# Nanobody trials against a Panacea domain protein

The target is the antitoxin SocA-like Panacea domain-containing protein from Haemophilus.

Target sequence: MSEKIDSVLTFIILNYYKPSISVFRLIRIMFLAEWYSAIIQEETLSSSVWYRRNFGPDSDDVTKSLLNLKDIYLEQNNDELDGISMSVFRTNNLHYCNLSALERNIVSLAMKHAKEFDFIEFDNYIENLFPMKNTAINAEINLKDLAKHAP

Starting nanobody, numbered sequentially along the chain: QVQLVESGGGLVQAGGSLRLSCAASGSSASFDTMGWYRQAPGKERELVAAISSSGATNYADSVKGRFTISRDNAKNTVYLQMNSLKPEDTAVYYCNFKEVYTRAVLLYVKSYWGKGTPVTVSS

Predicted starting complex, target first:
């Protein structure tokens, strides 16, 4: 799997303002960061492949990397606001590697913007992004190509 | 109207060096991101290096350790020092300047492109 996917996921987990982050939110922040990278530098952060699903942006590459990521653990939670969800926790051994300063700035910007939204608001924000609205359900989201045409 | 003027391209033997520069004319605007991109015949345009207004950089893996991007904010100029050049670096090199706007967490980017400067690296 791509070391860049691991590096971006690790950066988000390490720098998240709460002790844990839901898998749904983590995946959406990853997607947002990839979109921001595509529009800021015409290059995605990683080689992850994204599809538009009814439930939101989806990448098997990212999910596989998350499940194999070392020095984290996953926990199922019953949360009255979020229902049943999987959350990601960091351990003391978690560290990140292989992101340039500009790449870290891009991911931080996506995290800063995501922080402005609760779960429902963030889901709506993601669903209304240009790449989502311009990709058919179950089709690949070509982030780099779409970035060239973003308003 | 912003116009980007590239210079410094040309013909060079493998192992040699070139320094590209690109300046914006006709504007007092501050630019957030400056970068260099290249396109070889029959290939898509690819990122070579980018630099933010604060000096944060990113490089394509194929050029790390050989190329150095820098910028002069007062002159609205970006530079690319290309050392240890290889035939696979042969391409047209384009500079790009971006203005980045955030409004109520919506991100907007306006791009300005140079016309390109050819670089040929002979073996």
């Amino acid at each position: 799997m791509s070391e860049k996917i691991d590096s971006v996921l690790t950066f988000i987990i390490l720098n998240y303002y709460k002790p844990s982050i839901s898998v749904f939110r983590l995946i959406r922040i990853m997607f947002l960061a990839e979109w921001y990278s595509a529009i800021i530098q015409e290059e995605t952060l990683s080689s992850s492949v994204w599809y538009r699903r009814n439930f939101g942006p989806d990448s098997d590459d990212v999910t596989k990397s998350l499940l194999n990521l070392k020095d984290i653990y996953l926990e199922q939670n019953n949360d009255e606001l979020d229902g049943i969800s999987m959350s990601v926790f960091r351990t003391n051994n978690l560290h990140y590697c292989n992101l340039s300063a500009l790449e870290r700035n891009i991911v931080s910007l996506a995290m800063k913007h995501a922080k402005e939204f609760d779960f429902i608001e963030f889901d709506n924000y993601i669903e209304n992004l240009f790449p989502m609205k311009n990709t058919a359900i179950n089709a690949e989201i070509n982030l780099k190509d779409l970035a060239k045409h973003a308003p | 109207q912003v116009q980007l003027v590239e210079s410094g391209g040309g013909l060079v033997q493998a192992g040699g060096s070139l320094r590209l520069s690109c300046a914006a004319s006709g504007s007092s605007a501050s630019f957030d991101t400056m970068g260099w991109y290249r396109q070889a015949p029959g290939k898509e345009r690819e990122l070579v290096a980018a630099i933010s207004s604060s000096g944060a950089t990113n490089y394509a893996d194929s050029v790390k350790g050989r190329f150095t991007i820098s910028r002069d904010n007062a002159k609205n100029t970006v530079y690319l020092q290309m050392n240890s050049l290889k035939p696979e670096d042969t391409a047209v090199y384009y500079c790009n300047f971006k203005e980045v706007y955030t409004r109520a967490v919506l991100l907007y980017v306006k791009s300005y492109w140079g016309k390109g400067t050819p670089v040929t690296v002979s073996s």

Every structure and outcome here reflects how a prediction model sees the interface, and none comes from a laboratory measurement.

## CDR3 and the target surface around Ile40 and His113

Trial 1. Mutating the binder's lysine 98 to threonine renders it less potent at binding, as predicted. In the parent, this CDR3 lysine lies against the target's Ile40 and forms a salt bridge with Glu42. With threonine, the model cannot place the binder reliably. A short, neutral side chain probably lacks both the reach and the charge for this site.

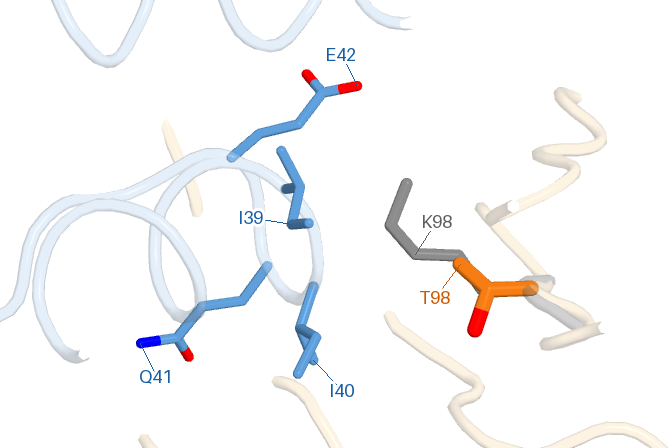
Lysine 98 (gray) to threonine (orange), overlaid on the parent's pose, with target residues Ile39, Ile40, Gln41 and Glu42 in blue. Here and below, any dashes link polar atoms that lie close in one sampled model; a bond that most other predictions lack is treated as absent in the text.

Trial 2. The way I see it, valine 100 to isoleucine is a gain for predicted binding. The valine has no consistent contact with the target, whereas isoleucine reaches the target's Ile40. One more carbon seems to close a hydrophobic gap. This variant becomes the parent.

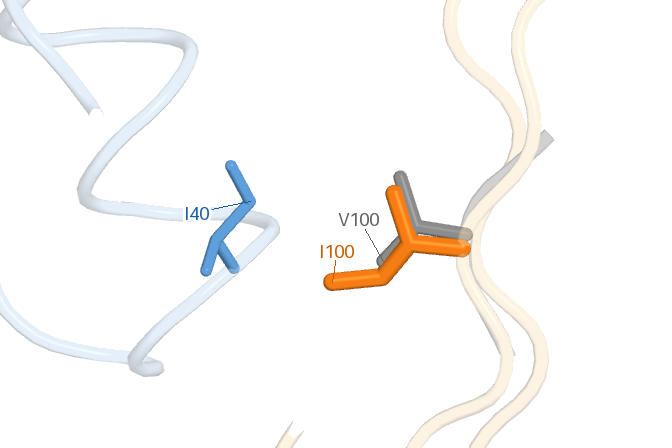
Valine 100 to isoleucine, with the target's Ile40.

Trial 3. Grafting threonine 102 to aspartate onto the parent improves its modelled grip. The threonine only grazes the target's His113. Aspartate hydrogen-bonds to that histidine and forms a salt bridge with the target's Lys112, while the backbone of the binder's Ala104 gains a hydrogen bond to His113. A carboxylate appears well suited to these neighbors, and the mutation is carried forward.

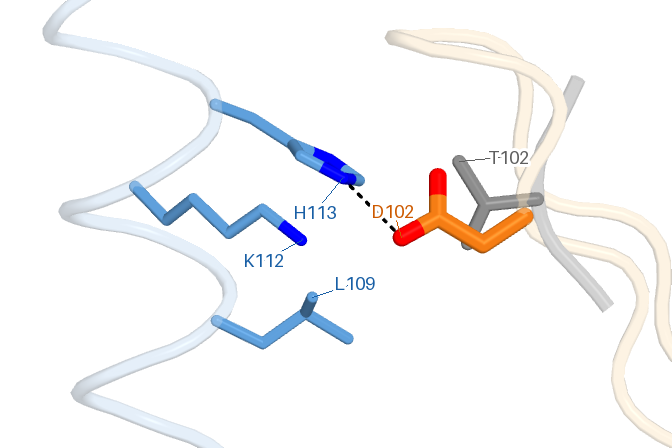
Threonine 102 to aspartate, with the target's Leu109, Lys112 and His113.

Trial 4. Aspartate 102 to serine leaves the binder less potent in the prediction. Serine keeps a hydrogen bond to the target's His113, but the salt bridge to Lys112 disappears, as does the backbone bond from the binder's Ala104. This suggests that the negative charge offers something a hydroxyl cannot. The parent keeps aspartate.

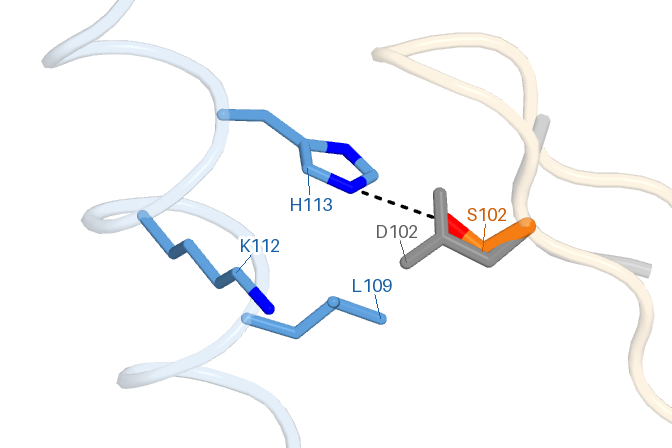
Aspartate 102 to serine, with the target's Leu109, Lys112 and His113.

Trial 5. I read serine 111 to leucine as a large loss for predicted binding. The serine makes only glancing contact with the target's Glu42, yet the leucine variant has no dependable docked position. A bulky hydrophobic group may crowd the glutamate, which pairs with the binder's Lys98, or may disturb CDR3 itself. Serine stays.

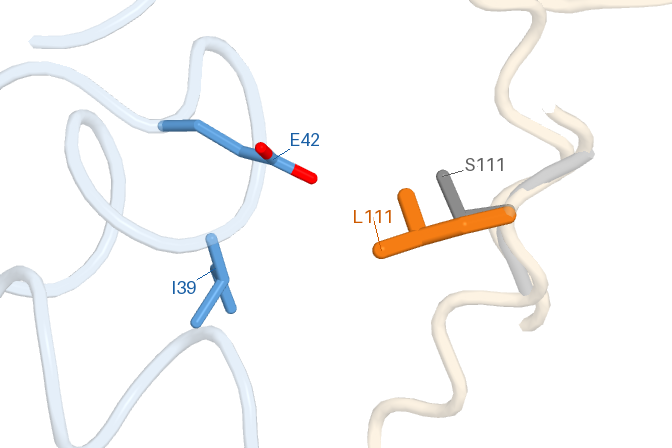
Serine 111 to leucine, overlaid on the parent's pose, with the target's Ile39 and Glu42.

Trial 6. Introducing valine 105 to isoleucine loosens the parent's computed grip. Valine rests against the target's Glu116 and Phe117, and its backbone hydrogen-bonds to Tyr125. Isoleucine retains only the Phe117 contact. The same added carbon that helps at binder position 100 may here push the loop out of its seat, and the mutation is dropped.

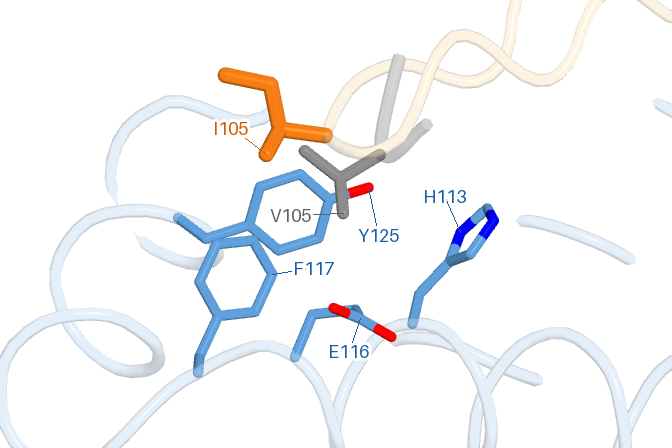
Valine 105 to isoleucine, with the target's His113, Glu116, Phe117 and Tyr125.

Trial 7. Leucine 107 to tyrosine is predicted to render the binder far less potent. The leucine nestles among the target's Tyr36, Ile39 and Leu109, and with tyrosine the model finds no convincing complex. This hydrophobic patch probably cannot accommodate a long, rigid ring with a polar tip. Leucine stays.

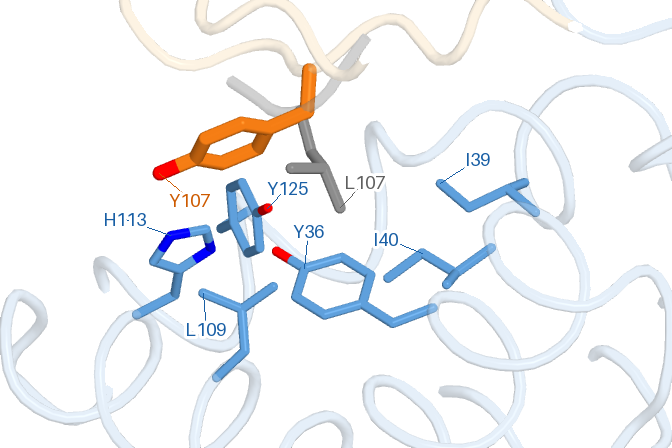
Leucine 107 to tyrosine, overlaid on the parent's pose, with the target's Tyr36, Ile39, Ile40, Leu109, His113 and Tyr125.

Trial 8. As I see it, lysine 98 to arginine is a large loss for modelled binding. Arginine preserves the contact with the target's Ile40 and the salt bridge to Glu42, and adds hydrogen bonds to the backbone of Ile39 and Ile40. Meanwhile, the binder's framework residue Leu47 loses contact with the target's Gln41. The broader guanidinium group may shift the binder, but the contacts alone do not explain so large a drop. Positive charge is apparently not enough, and lysine is retained.

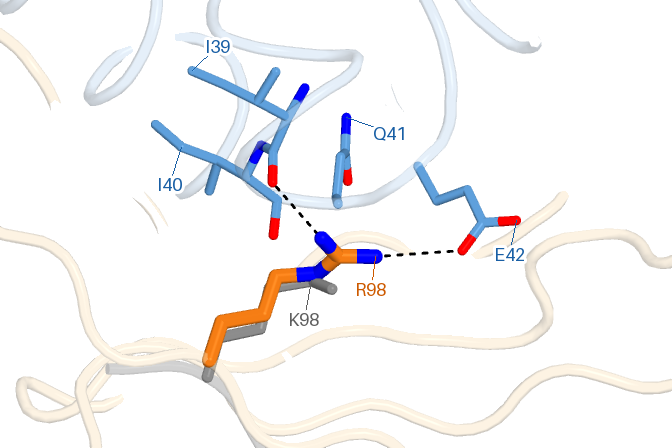
Lysine 98 to arginine, with the target's Ile39, Ile40, Gln41 and Glu42.

## CDR2 beside the target's Leu102 and Asn105

Trial 9. Grafting serine 52 to phenylalanine onto the parent greatly loosens its predicted grip. The serine just brushes the target's Leu102 and Asn105, and the phenylalanine variant cannot be placed with confidence. As at binder position 111, light contact need not mean spare room, and the ring may be too large for the gap. The parent is unchanged.

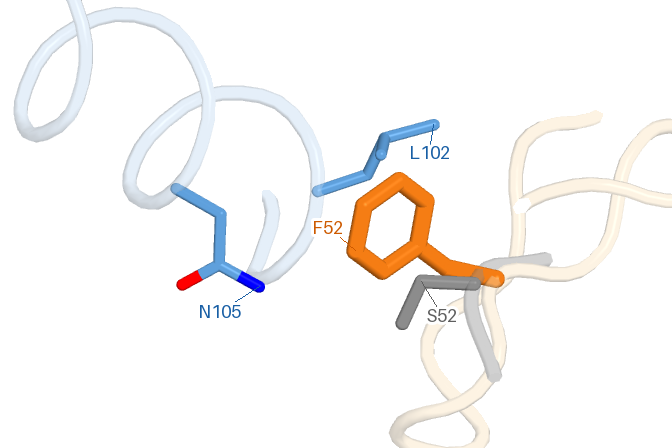
Serine 52 to phenylalanine, with the target's Leu102 and Asn105.

## The middle of the CDR3 loop

Trial 10. Arginine 103 to valine renders the binder more potent in the model. Neither side chain has a lasting contact with the target, and the binder's Ala104 actually loses its backbone hydrogen bond to the target's His113. The contacts therefore do not explain the gain. Valine might favor a useful loop shape, or removing a positive charge might help near the target's Lys112. This variant becomes the parent.

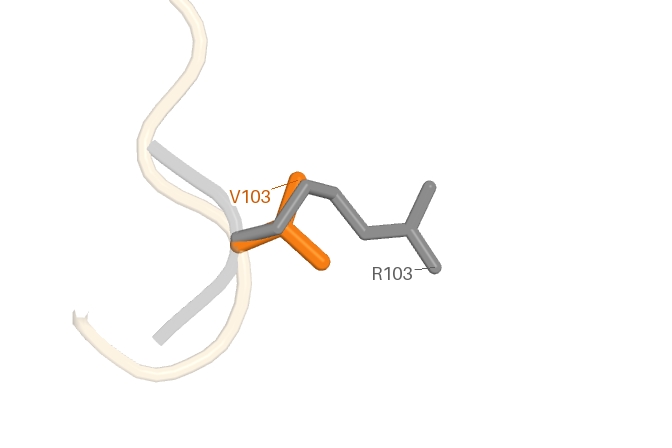
Arginine 103 to valine, with no target residue near enough to draw.

Trial 11. To my eye, alanine 104 to glycine is a non-event for predicted binding. Alanine has no stable target contact in this parent. Glycine restores a backbone hydrogen bond to the target's His113, but the binder's Asp102 no longer rests against that histidine. The changes may offset each other, and trial 10 also suggests that this backbone bond is dispensable. Alanine stays.

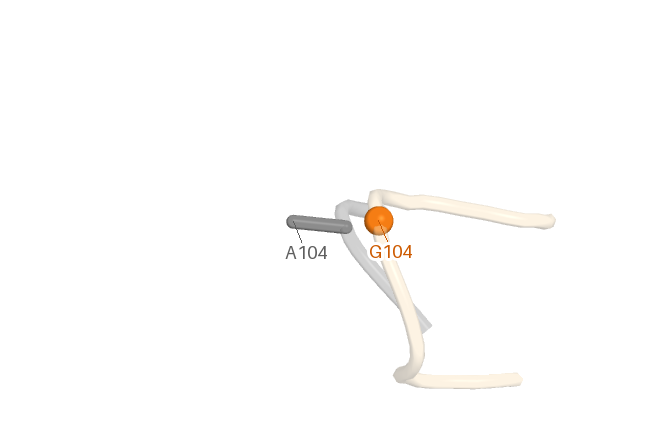
Alanine 104 to glycine, with no target residue near enough to draw.

## CDR2 along the target's Ser100 to Glu103

Trial 12. Putting alanine 56 to methionine into the parent loosens its computed grip. Alanine sits against the target's Ala101 and Leu102. Methionine keeps both contacts and extends to the target's Asn105, so the added contact brings no net benefit. The longer chain may strain the close approach of CDR2, and it is not kept.

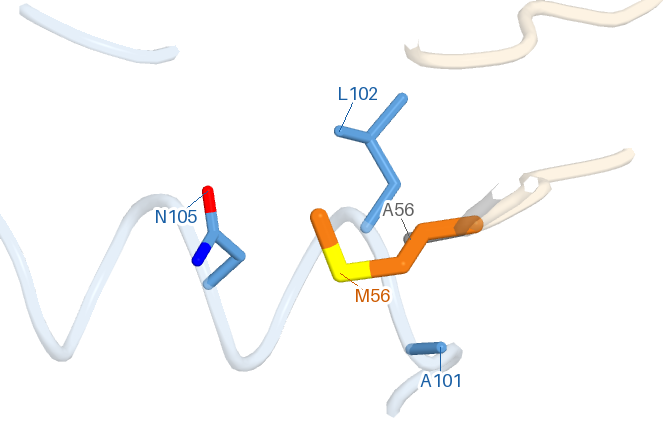
Alanine 56 to methionine, with the target's Ala101, Leu102 and Asn105.

Trial 13. Alanine 56 to phenylalanine is expected to make the binder far less potent. In place of alanine's fit against the target's Ala101 and Leu102, the model offers no trustworthy arrangement. Methionine can bend along a surface, whereas a rigid ring probably has no way to avoid crowding it. Alanine stays.

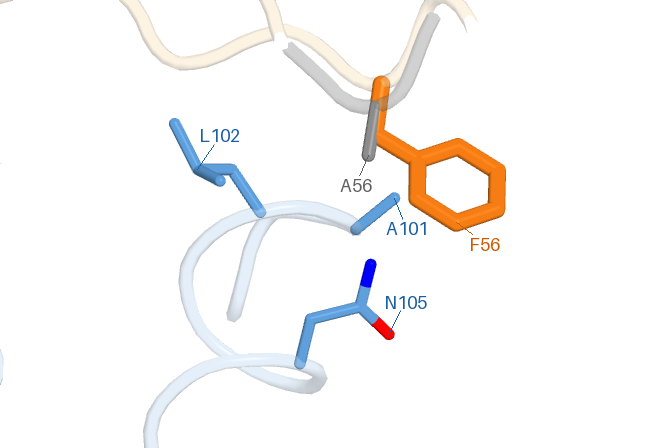
Alanine 56 to phenylalanine, with the target's Ala101, Leu102 and Asn105.

Trial 14. The way I see it, asparagine 58 to aspartate is a large loss for predicted binding. Asparagine hydrogen-bonds to the target's Gln41 and Ser100 and lies against Ser100, Leu102 and Glu103. Aspartate is nearly the same shape, yet the binder's placement becomes uncertain. The likely problem is chemical: the side chain can no longer donate hydrogen bonds, and it brings a negative charge next to the target's Glu103. Asparagine is retained.

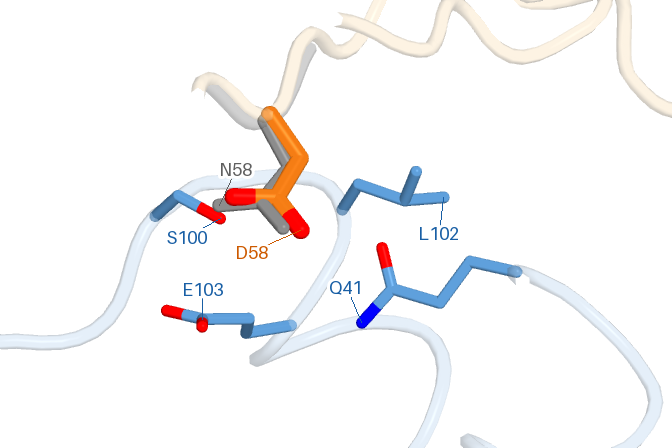
Asparagine 58 to aspartate, overlaid on the parent's pose, with the target's Gln41, Ser100, Leu102 and Glu103.

## CDR3 at the target's Ile39 and His113

Trial 15. Grafting valine 109 to glycine onto the parent sharply loosens its modelled grip. Valine covers the target's Ile39, and without it no reliable binding mode emerges. Glycine removes a hydrophobic side chain and makes the backbone more flexible, and either effect could unsettle CDR3. Valine stays.

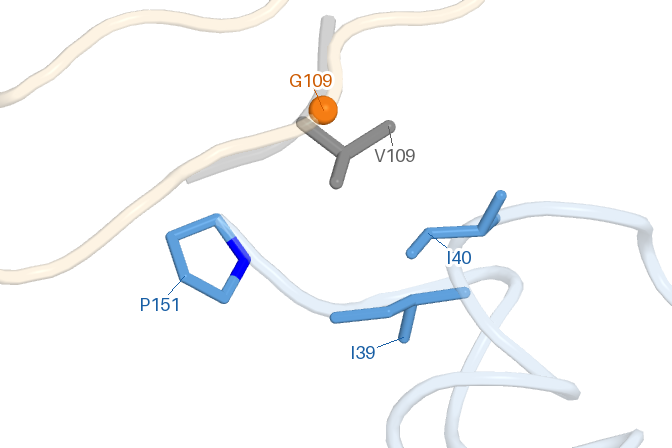
Valine 109 to glycine, overlaid on the parent's pose, with the target's Ile39, Ile40 and Pro151.

Trial 16. Aspartate 102 to lysine renders the binder far less potent, by prediction. In the current parent, aspartate hydrogen-bonds to and lies against the target's His113, although the earlier salt bridge to Lys112 is no longer seen. With lysine, the model cannot settle on a complex. Repulsion from the target's Lys112 is a plausible cause, consistent with neutral threonine and serine also faring worse than aspartate. The mutation is dropped.

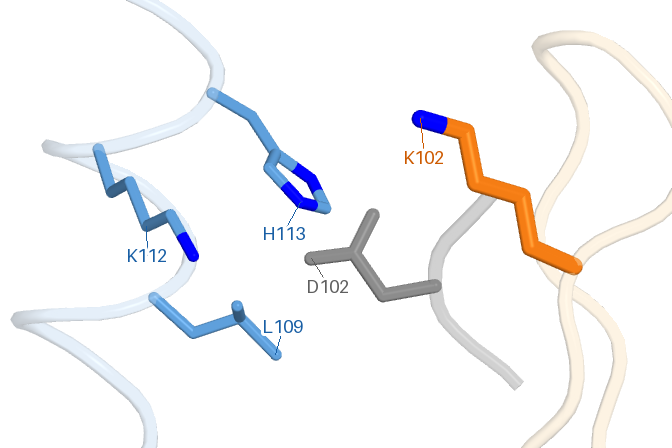
Aspartate 102 to lysine, overlaid on the parent's pose, with the target's Leu109, Lys112 and His113.

## CDR2 at the target's Ala101 and Leu102

Trial 17. I count alanine 56 to threonine as a large loss for computed binding. The parent's methyl group meets the target's Ala101 and Leu102, while the threonine variant has no well-defined position on the target. Size alone cannot be the reason, since the larger methionine does less harm. Branching next to the backbone, or a hydroxyl against a nonpolar surface, may be responsible. Alanine stays.

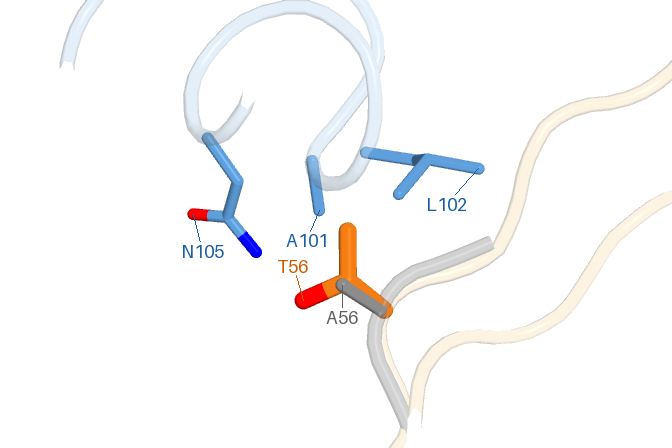
Alanine 56 to threonine, overlaid on the parent's pose, with the target's Ala101, Leu102 and Asn105.

Trial 18. Introducing alanine 56 to aspartate greatly loosens the parent's predicted grip. Again, alanine's contacts with the target's Ala101 and Leu102 give way to an uncertain placement. Pressing a carboxylate against these nonpolar residues would probably cost it water without supplying a partner. The parent keeps alanine.

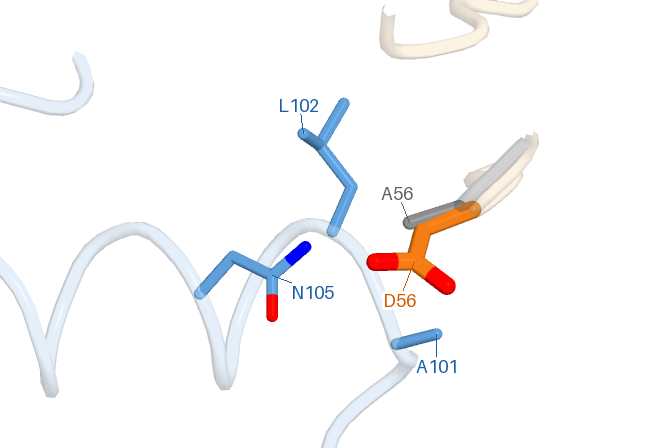
Alanine 56 to aspartate, overlaid on the parent's pose, with the target's Ala101, Leu102 and Asn105.

## The resulting design and the target's preferences

The best design is the variant from trial 10, which combines valine 100 to isoleucine, threonine 102 to aspartate and arginine 103 to valine. It is predicted to bind far better than the starting nanobody, with moderate confidence in the modelled interface.

Final sequence: QVQLVESGGGLVQAGGSLRLSCAASGSSASFDTMGWYRQAPGKERELVAAISSSGATNYADSVKGRFTISRDNAKNTVYLQMNSLKPEDTAVYYCNFKEIYDVAVLLYVKSYWGKGTPVTVSS

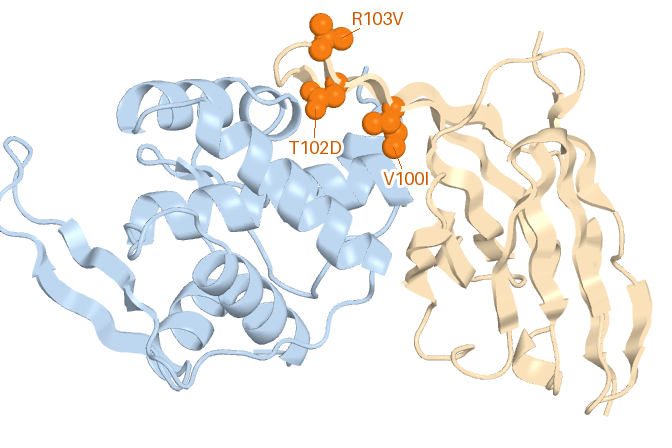
The final complex, with the target in pale blue, the binder in pale orange and the side chains that differ from the start as orange spheres.

In CDR3, the predictions favor aliphatic side chains of closely matched size. The binder's Ile100 meets the target's Ile40, Leu107 sits among Tyr36, Ile39 and Leu109, and Val109 covers Ile39. The binder's Val105 lies against the target's His113, Glu116, Phe117 and Tyr125. Two charges accompany these contacts: lysine at binder position 98 for the target's Glu42, and aspartate at position 102 near the target's Lys112 and His113. Valine is preferred to arginine at binder position 103, for reasons the contacts do not reveal.

In CDR2, the predictions favor a small, nonpolar alanine at position 56 and a neutral amide at position 58. Between them, the backbone of the binder's Thr57 hydrogen-bonds to the target's Ser100 and Leu102. The framework residues Tyr37, Arg45, Leu47 and Trp113 meet the target's stretch from Gln41 to Glu43, but no trial tests them.

The predictions disfavor bulky replacements for the binder's Ser52 and Ser111, enlarging Val105 or Leu107, and removing the side chain of Val109. They also argue against a positive charge at position 102, a negative charge at 56 or 58, and even the conservative swap to arginine at 98. Added contacts do not guarantee a better prediction, as arginine 98 and methionine 56 show, so this target appears to favor side chains that fit without displacing their neighbors.